# Side-chain swaps in a minibinder against ribosomal protein uL10

The target is large ribosomal subunit protein uL10 from *Xylella fastidiosa*.

Target sequence: MALNIFQKQEVVEELAGVATKAHSLIVAEYAGITVSQMTAMRKQARESGVYLKVVKNKLAARALGDTEYAVIKEKLIGPLLYAFSLEDPGAAGRLIKEFSKKHDKLKSKTVSLGGVLYPAGHVDVLASLPTRLQALAMLARVLSEPVTLFARAIKAVADDKSETVAVSAPEASQA

Starting binder sequence: NPFYLPGFSPEKQRARNQLFAIILMRELRREFKKQYKKLSEEQREQLVKEYKITLKLLKVYLN

In silico complex, binder last:
Amino acid sequence: MALNIFQKQEVVEELAGVATKAHSLIVAEYAGITVSQMTAMRKQARESGVYLKVVKNKLAARALGDTEYAVIKEKLIGPLLYAFSLEDPGAAGRLIKEFSKKHDKLKSKTVSLGGVLYPAGHVDVLASLPTRLQALAMLARVLSEPVTLFARAIKAVADDKSETVAVSAPEASQA
Amino acid sequence: NPFYLPGFSPEKQRARNQLFAIILMRELRREFKKQYKKLSEEQREQLVKEYKITLKLLKVYLN
């Protein structure tokens, strides 16, 4: 009495939906990780914007087959953990790298981004990536002129990352 | 080169540049679509030209 056909389809749809929004995927072996260690990792994942899920390989293959992460199909052997970076492309890399240092039973198996499969060592590369806004700021520095429409739009996004609700703005405090 | 991160092997640096290009191209496409919807038809023509130039520069810096 595992998952019934409707429950399996729900898992497939959930994972597929996450995959279309995610910036990167890390697949890791977790055999030997305790329940308490897994709970700690899931808590940190929630705080870091990482979708973390143990999924049976057949369901993962179905969910990801129509996504850019389909390339991982050849690596789906054994019990696997799936870590998707939702907001910051390096978040899953930093999470897995940090936890692997503390718990040698957590071993990255592969990394996928942009429809390309990368070896396990590329967790370090993923962890080194700047945030989305930092990456835009770096690009803005190489654009030659602030007078261009597109360069100004990119720069504005990079500079305006700390925008807050303006309802309580002290605009009337010009005194 | 503002995208270069010292300390990686040439292989890892190329991998980082590939990942970086993918991330930036996604963000540029998102911002392009956003600006395209706001602009007049004349400004849209200029935006398309600037978008293509930006993509070309990105390829130069990340190759």

All structures and effects on binding are computed, not measured, and reflect how a structure prediction model judges the interface.

## The binder's two helices and N-terminal loop

The binder swaps I22T and E50Y together are expected to reduce affinity relative to the start. Originally, I22 rests against target L113 and G114, while E50 hydrogen-bonds to the backbone of target L149 and F150. The variant cannot be placed reliably, so disruption of either site is only a possible explanation. The starting sequence remains the working design.

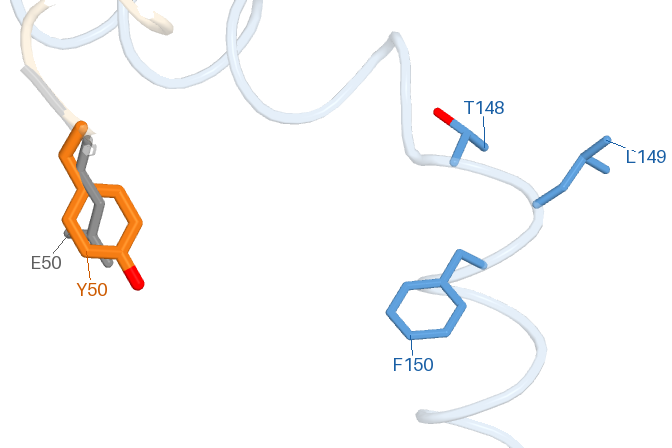
E50Y beside target T148, L149 and F150, with the old side chain gray, the new one orange and target residues blue. Dashes in these pictures mark polar contacts in a single prediction; some don't hold up in repeat predictions, and the text doesn't count them.

With P2L and F8M, predicted binding is weaker. In the binder's loop, P2 meets target V142 and F8 lies against target D124, V125 and S128. Proline's rigidity or the aromatic ring may help seat this loop, but the variant's position is too uncertain to tell.

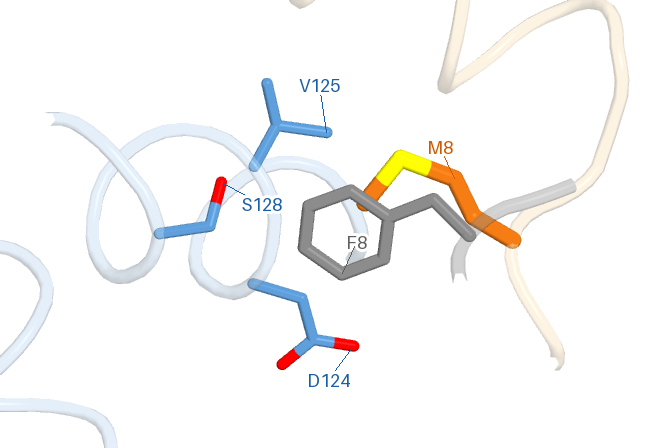
F8M near target D124, V125 and S128.

The pair Y51E and L58E, in helix 2, is computed to be unfavorable. Beforehand, Y51 contacts target F150 and L58 grazes target L139. No dependable binding geometry emerges, plausibly because carboxylates are costly to bury beside these nonpolar residues.

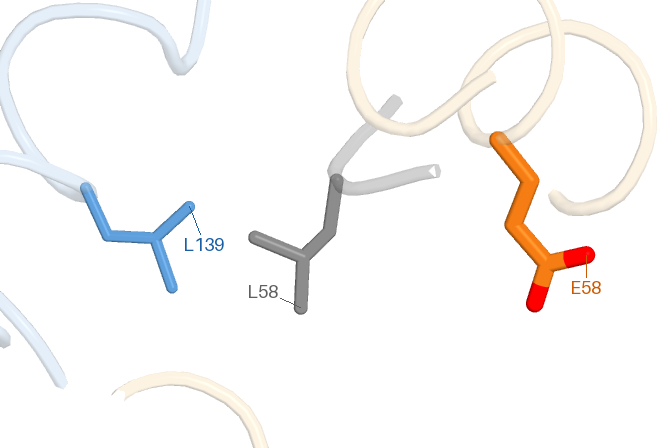
L58E near target L139, with the variant overlaid on the earlier design's pose.

## Along helix 1

R26H scores about level with the working design and is not kept. Arginine's salt bridge to target E68 disappears, and histidine finds no lasting partner, which suggests that this charge pair contributes little.

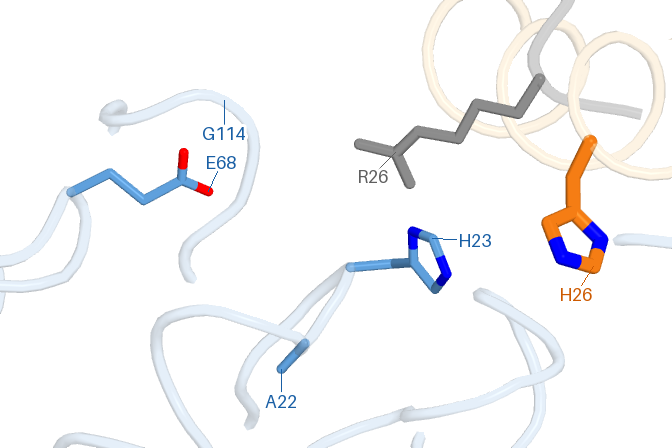
R26H with target A22, H23, E68 and G114.

L19S leaves predicted binding essentially unchanged and is also set aside. Leucine sits among target L113, Y118 and L129. Serine retains the L113 contact and hydrogen-bonds to target H122, perhaps offsetting the lost nonpolar surface.

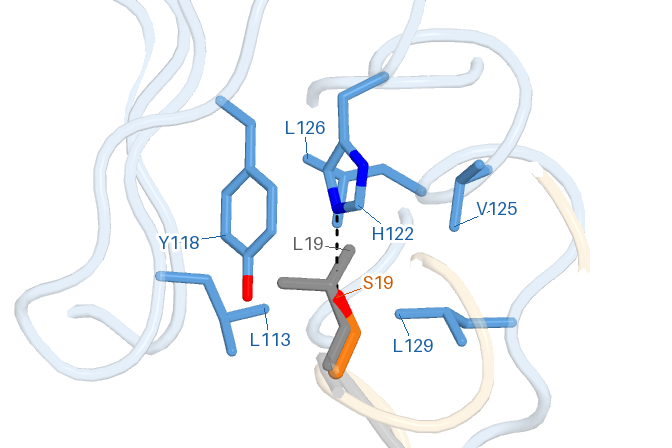
L19S among target L113, Y118, H122 and L129.

F20M is expected to enhance affinity and enters the working design. Phenylalanine spans target P130, A135 and M138, whereas methionine keeps only P130. Nearby, target V125 trades its contacts with binder F8 and K12 for one with binder A15. These changes do not readily explain the gain.

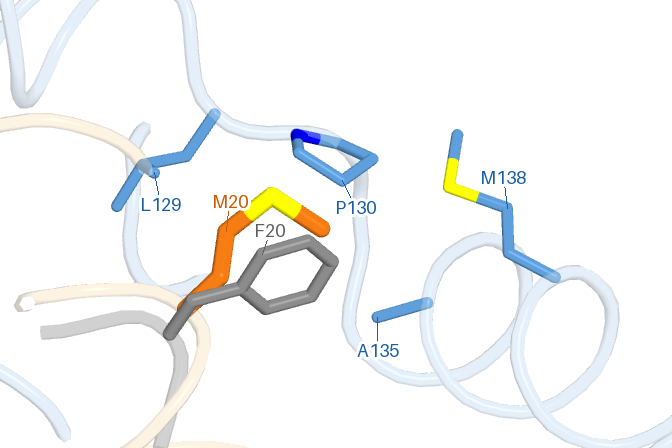
F20M beside target L129, P130, A135 and M138.

Adding I22M and E31I gives stronger predicted binding, and both are carried forward. Position 22 gives up target L113 and only brushes target H23. At position 31, glutamate touches target F150 and A153, while isoleucine also reaches L136, I154 and V157. Replacing a charge with a branched hydrocarbon on this nonpolar patch is a plausible source of the gain, though neither swap is tested alone.

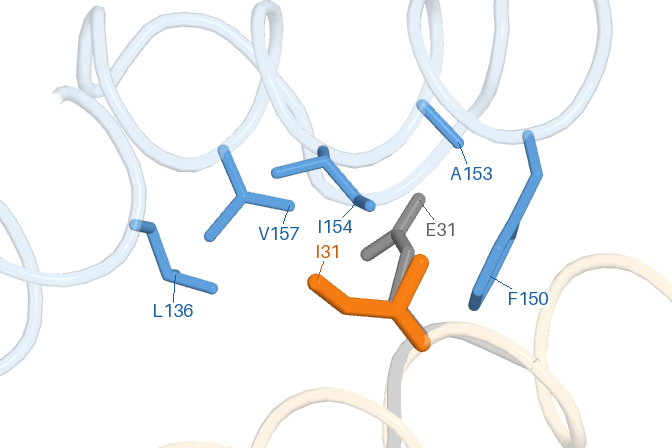
E31I among target L136, F150, A153, I154 and V157, with the old binder overlaid on the new pose.

K34R is computed to be neutral, so lysine stays. Either side chain forms a salt bridge with target E163, and the shared positive charge probably makes them interchangeable here.

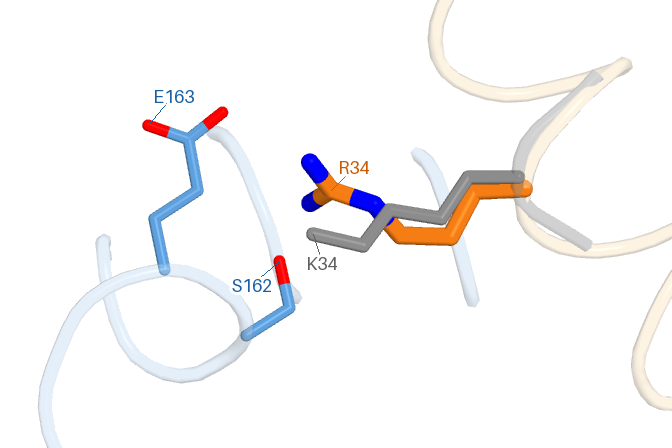
K34R near target S162 and E163.

## Around target F150 and P89

A variant carrying L19V and T54Y scores below the working design. Valine preserves leucine's contacts with target L113 and L129. Tyrosine keeps threonine's partners, target L143 and F150, and adds A151 and I154, while the contacts of binder L47 and E50 shift. The bulky ring may disturb the seating of helix 2, although a cost from valine cannot be excluded.

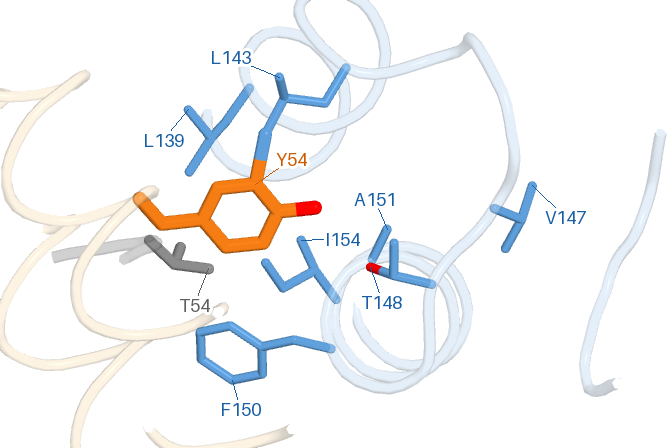
T54Y among target L143, F150, A151 and I154.

Together, F32I and L58Q are expected to reduce affinity. Position 32 still meets target F150, but position 58 loses its light touch on target L139. Isoleucine may cover F150 less well than an aromatic ring, or polar glutamine may suit its surroundings poorly.

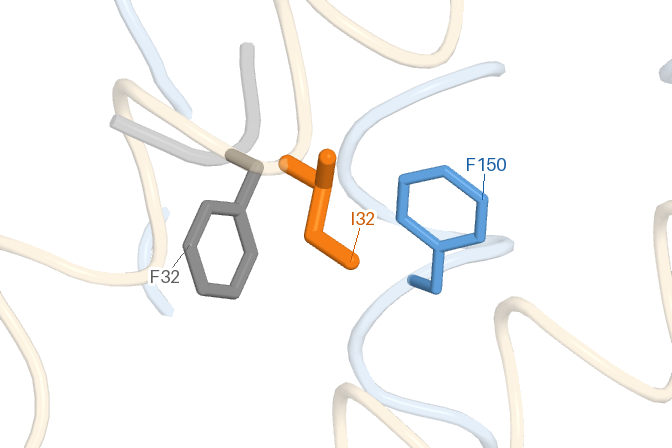
F32I against target F150.

Predicted binding is far weaker with K12N and I23H. Position 12 keeps target V125 but loses target H122. Histidine retains isoleucine's contacts with target P89 and R132 and adds D88. A polar ring may fit badly where an aliphatic group sat, though the contacts alone do not account for so large a drop.

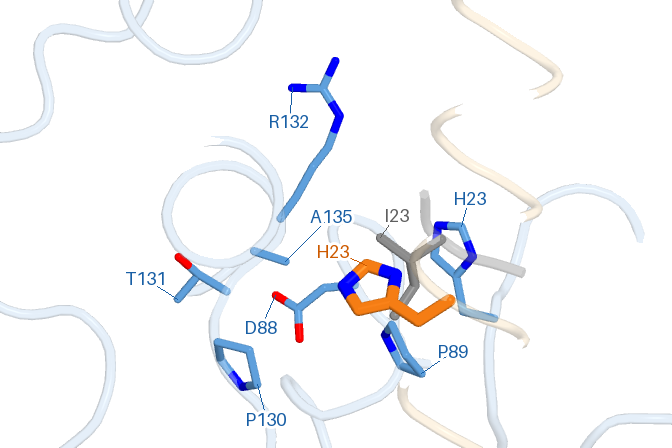
I23H near target D88, P89 and R132.

The single swap E50V scores far below the working design. Glutamate lies along target P146, V147 and L149 and hydrogen-bonds to the backbone of L149 and F150, whereas valine makes no persistent contact. The carboxylate probably caps exposed backbone amides near the start of a target helix. Valine cannot do this, and the earlier tyrosine lacks glutamate's charge and shape.

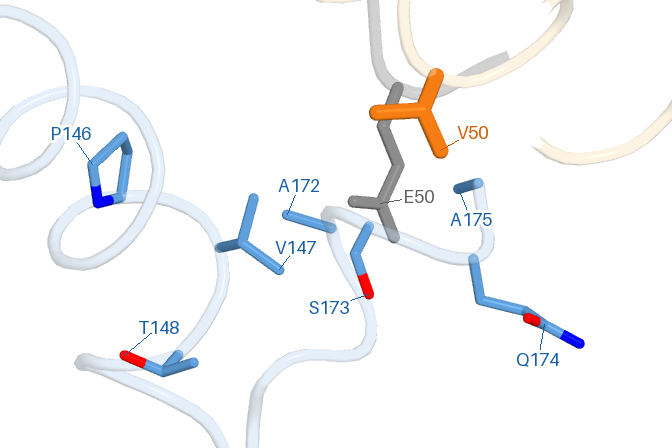
E50V with target P146, V147 and T148.

## The target surface from L113 to P130 and its neighbors

Combining M20Y with I23Q is computed to be strongly unfavorable. In the working design, M20 contacts target L129 and P130, and I23 contacts target P89 and R132. The variant yields no trustworthy pose. Both swaps add polar groups to a stretch that may depend on nonpolar packing.

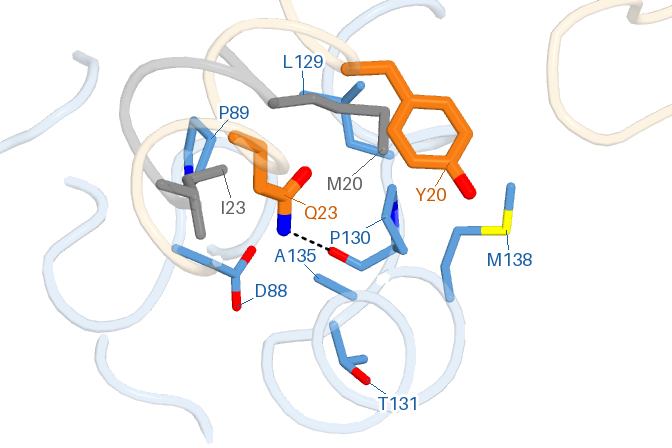
I23Q and M20Y near target P89, L129, P130 and A135.

K12E has no appreciable effect on predicted binding and is not retained. Glutamate keeps lysine's contact with target V125 and loses the one with H122. Tolerance of this charge reversal hints that I23H was more damaging than its partner, K12N.

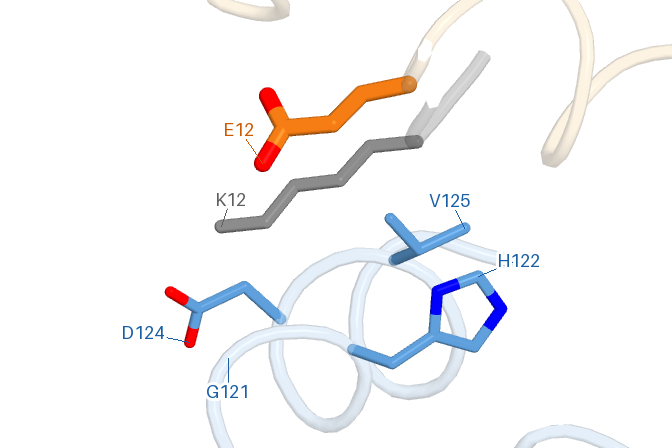
K12E beside target G121, H122, D124 and V125.

With K12D and L28A, predicted binding is weaker. Aspartate, like glutamate, retains only target V125. L28 bridges target L139, F150 and I154, but alanine reaches only F150. Given the neutral K12E result, an underfilled hydrophobic site at position 28 is the likelier cause.

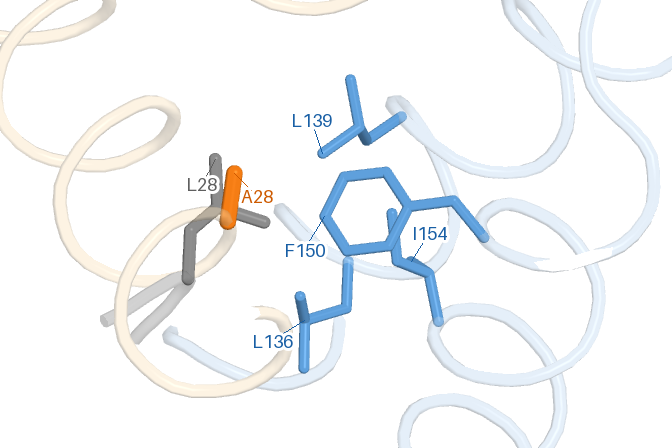
L28A among target L136, L139, F150 and I154.

The variant with E11K and L19F scores above the working design and replaces it. Position 11 loosens its contact with target H122. Phenylalanine at 19 keeps target L113 and L129 and extends to Y118, V125 and L126. The ring may fill this hydrophobic hollow more completely than leucine, which showed no advantage over serine, but a contribution from E11K remains possible.

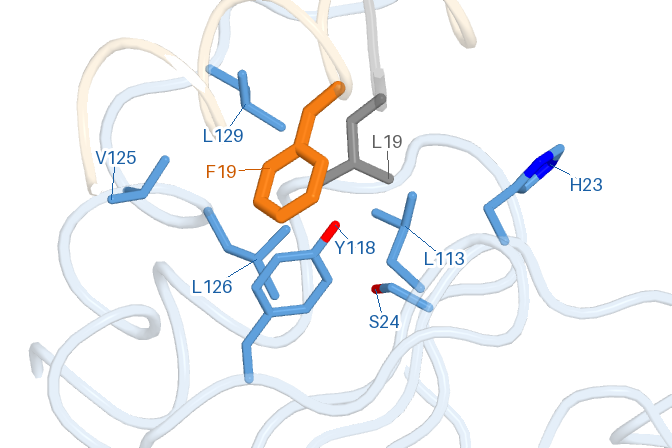
L19F among target L113, Y118, V125, L126 and L129.

## The whole interface

The best design carries E11K, F19 in place of leucine, F20M, I22M and E31I. It scores far above the start, and its interface is predicted with confidence.

Final binder sequence: NPFYLPGFSPKKQRARNQFMAMILMRELRRIFKKQYKKLSEEQREQLVKEYKITLKLLKVYLN

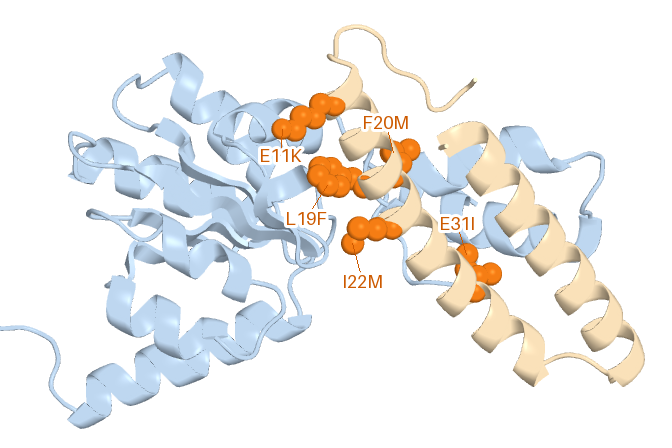
The final complex, with the target pale blue, the binder pale orange and side chains that differ from the start as orange spheres.

The predictions favor hydrophobic coverage of two target surfaces. Around target F150 and I154, they favor leucine at binder position 28 and isoleucine at 31, with aromatic F32 and Y51 and compact T54 alongside. Across target L113, Y118, L129, P130 and P89, they favor binder F19, M20 and I23. Of these preferences, only methionine at 20 rests on an isolated swap. The clearest polar requirement is binder E50, whose carboxylate is modelled accepting hydrogen bonds from the target backbone.

Binder positions 12, 26 and 34 tolerate the single swaps tried. The predictions argue most directly against replacing E50. Less certainly, the paired swaps argue against polar residues at 23 or 58, charge at 51, a shortened side chain at 28, added bulk at 54, and changing P2 and F8 together.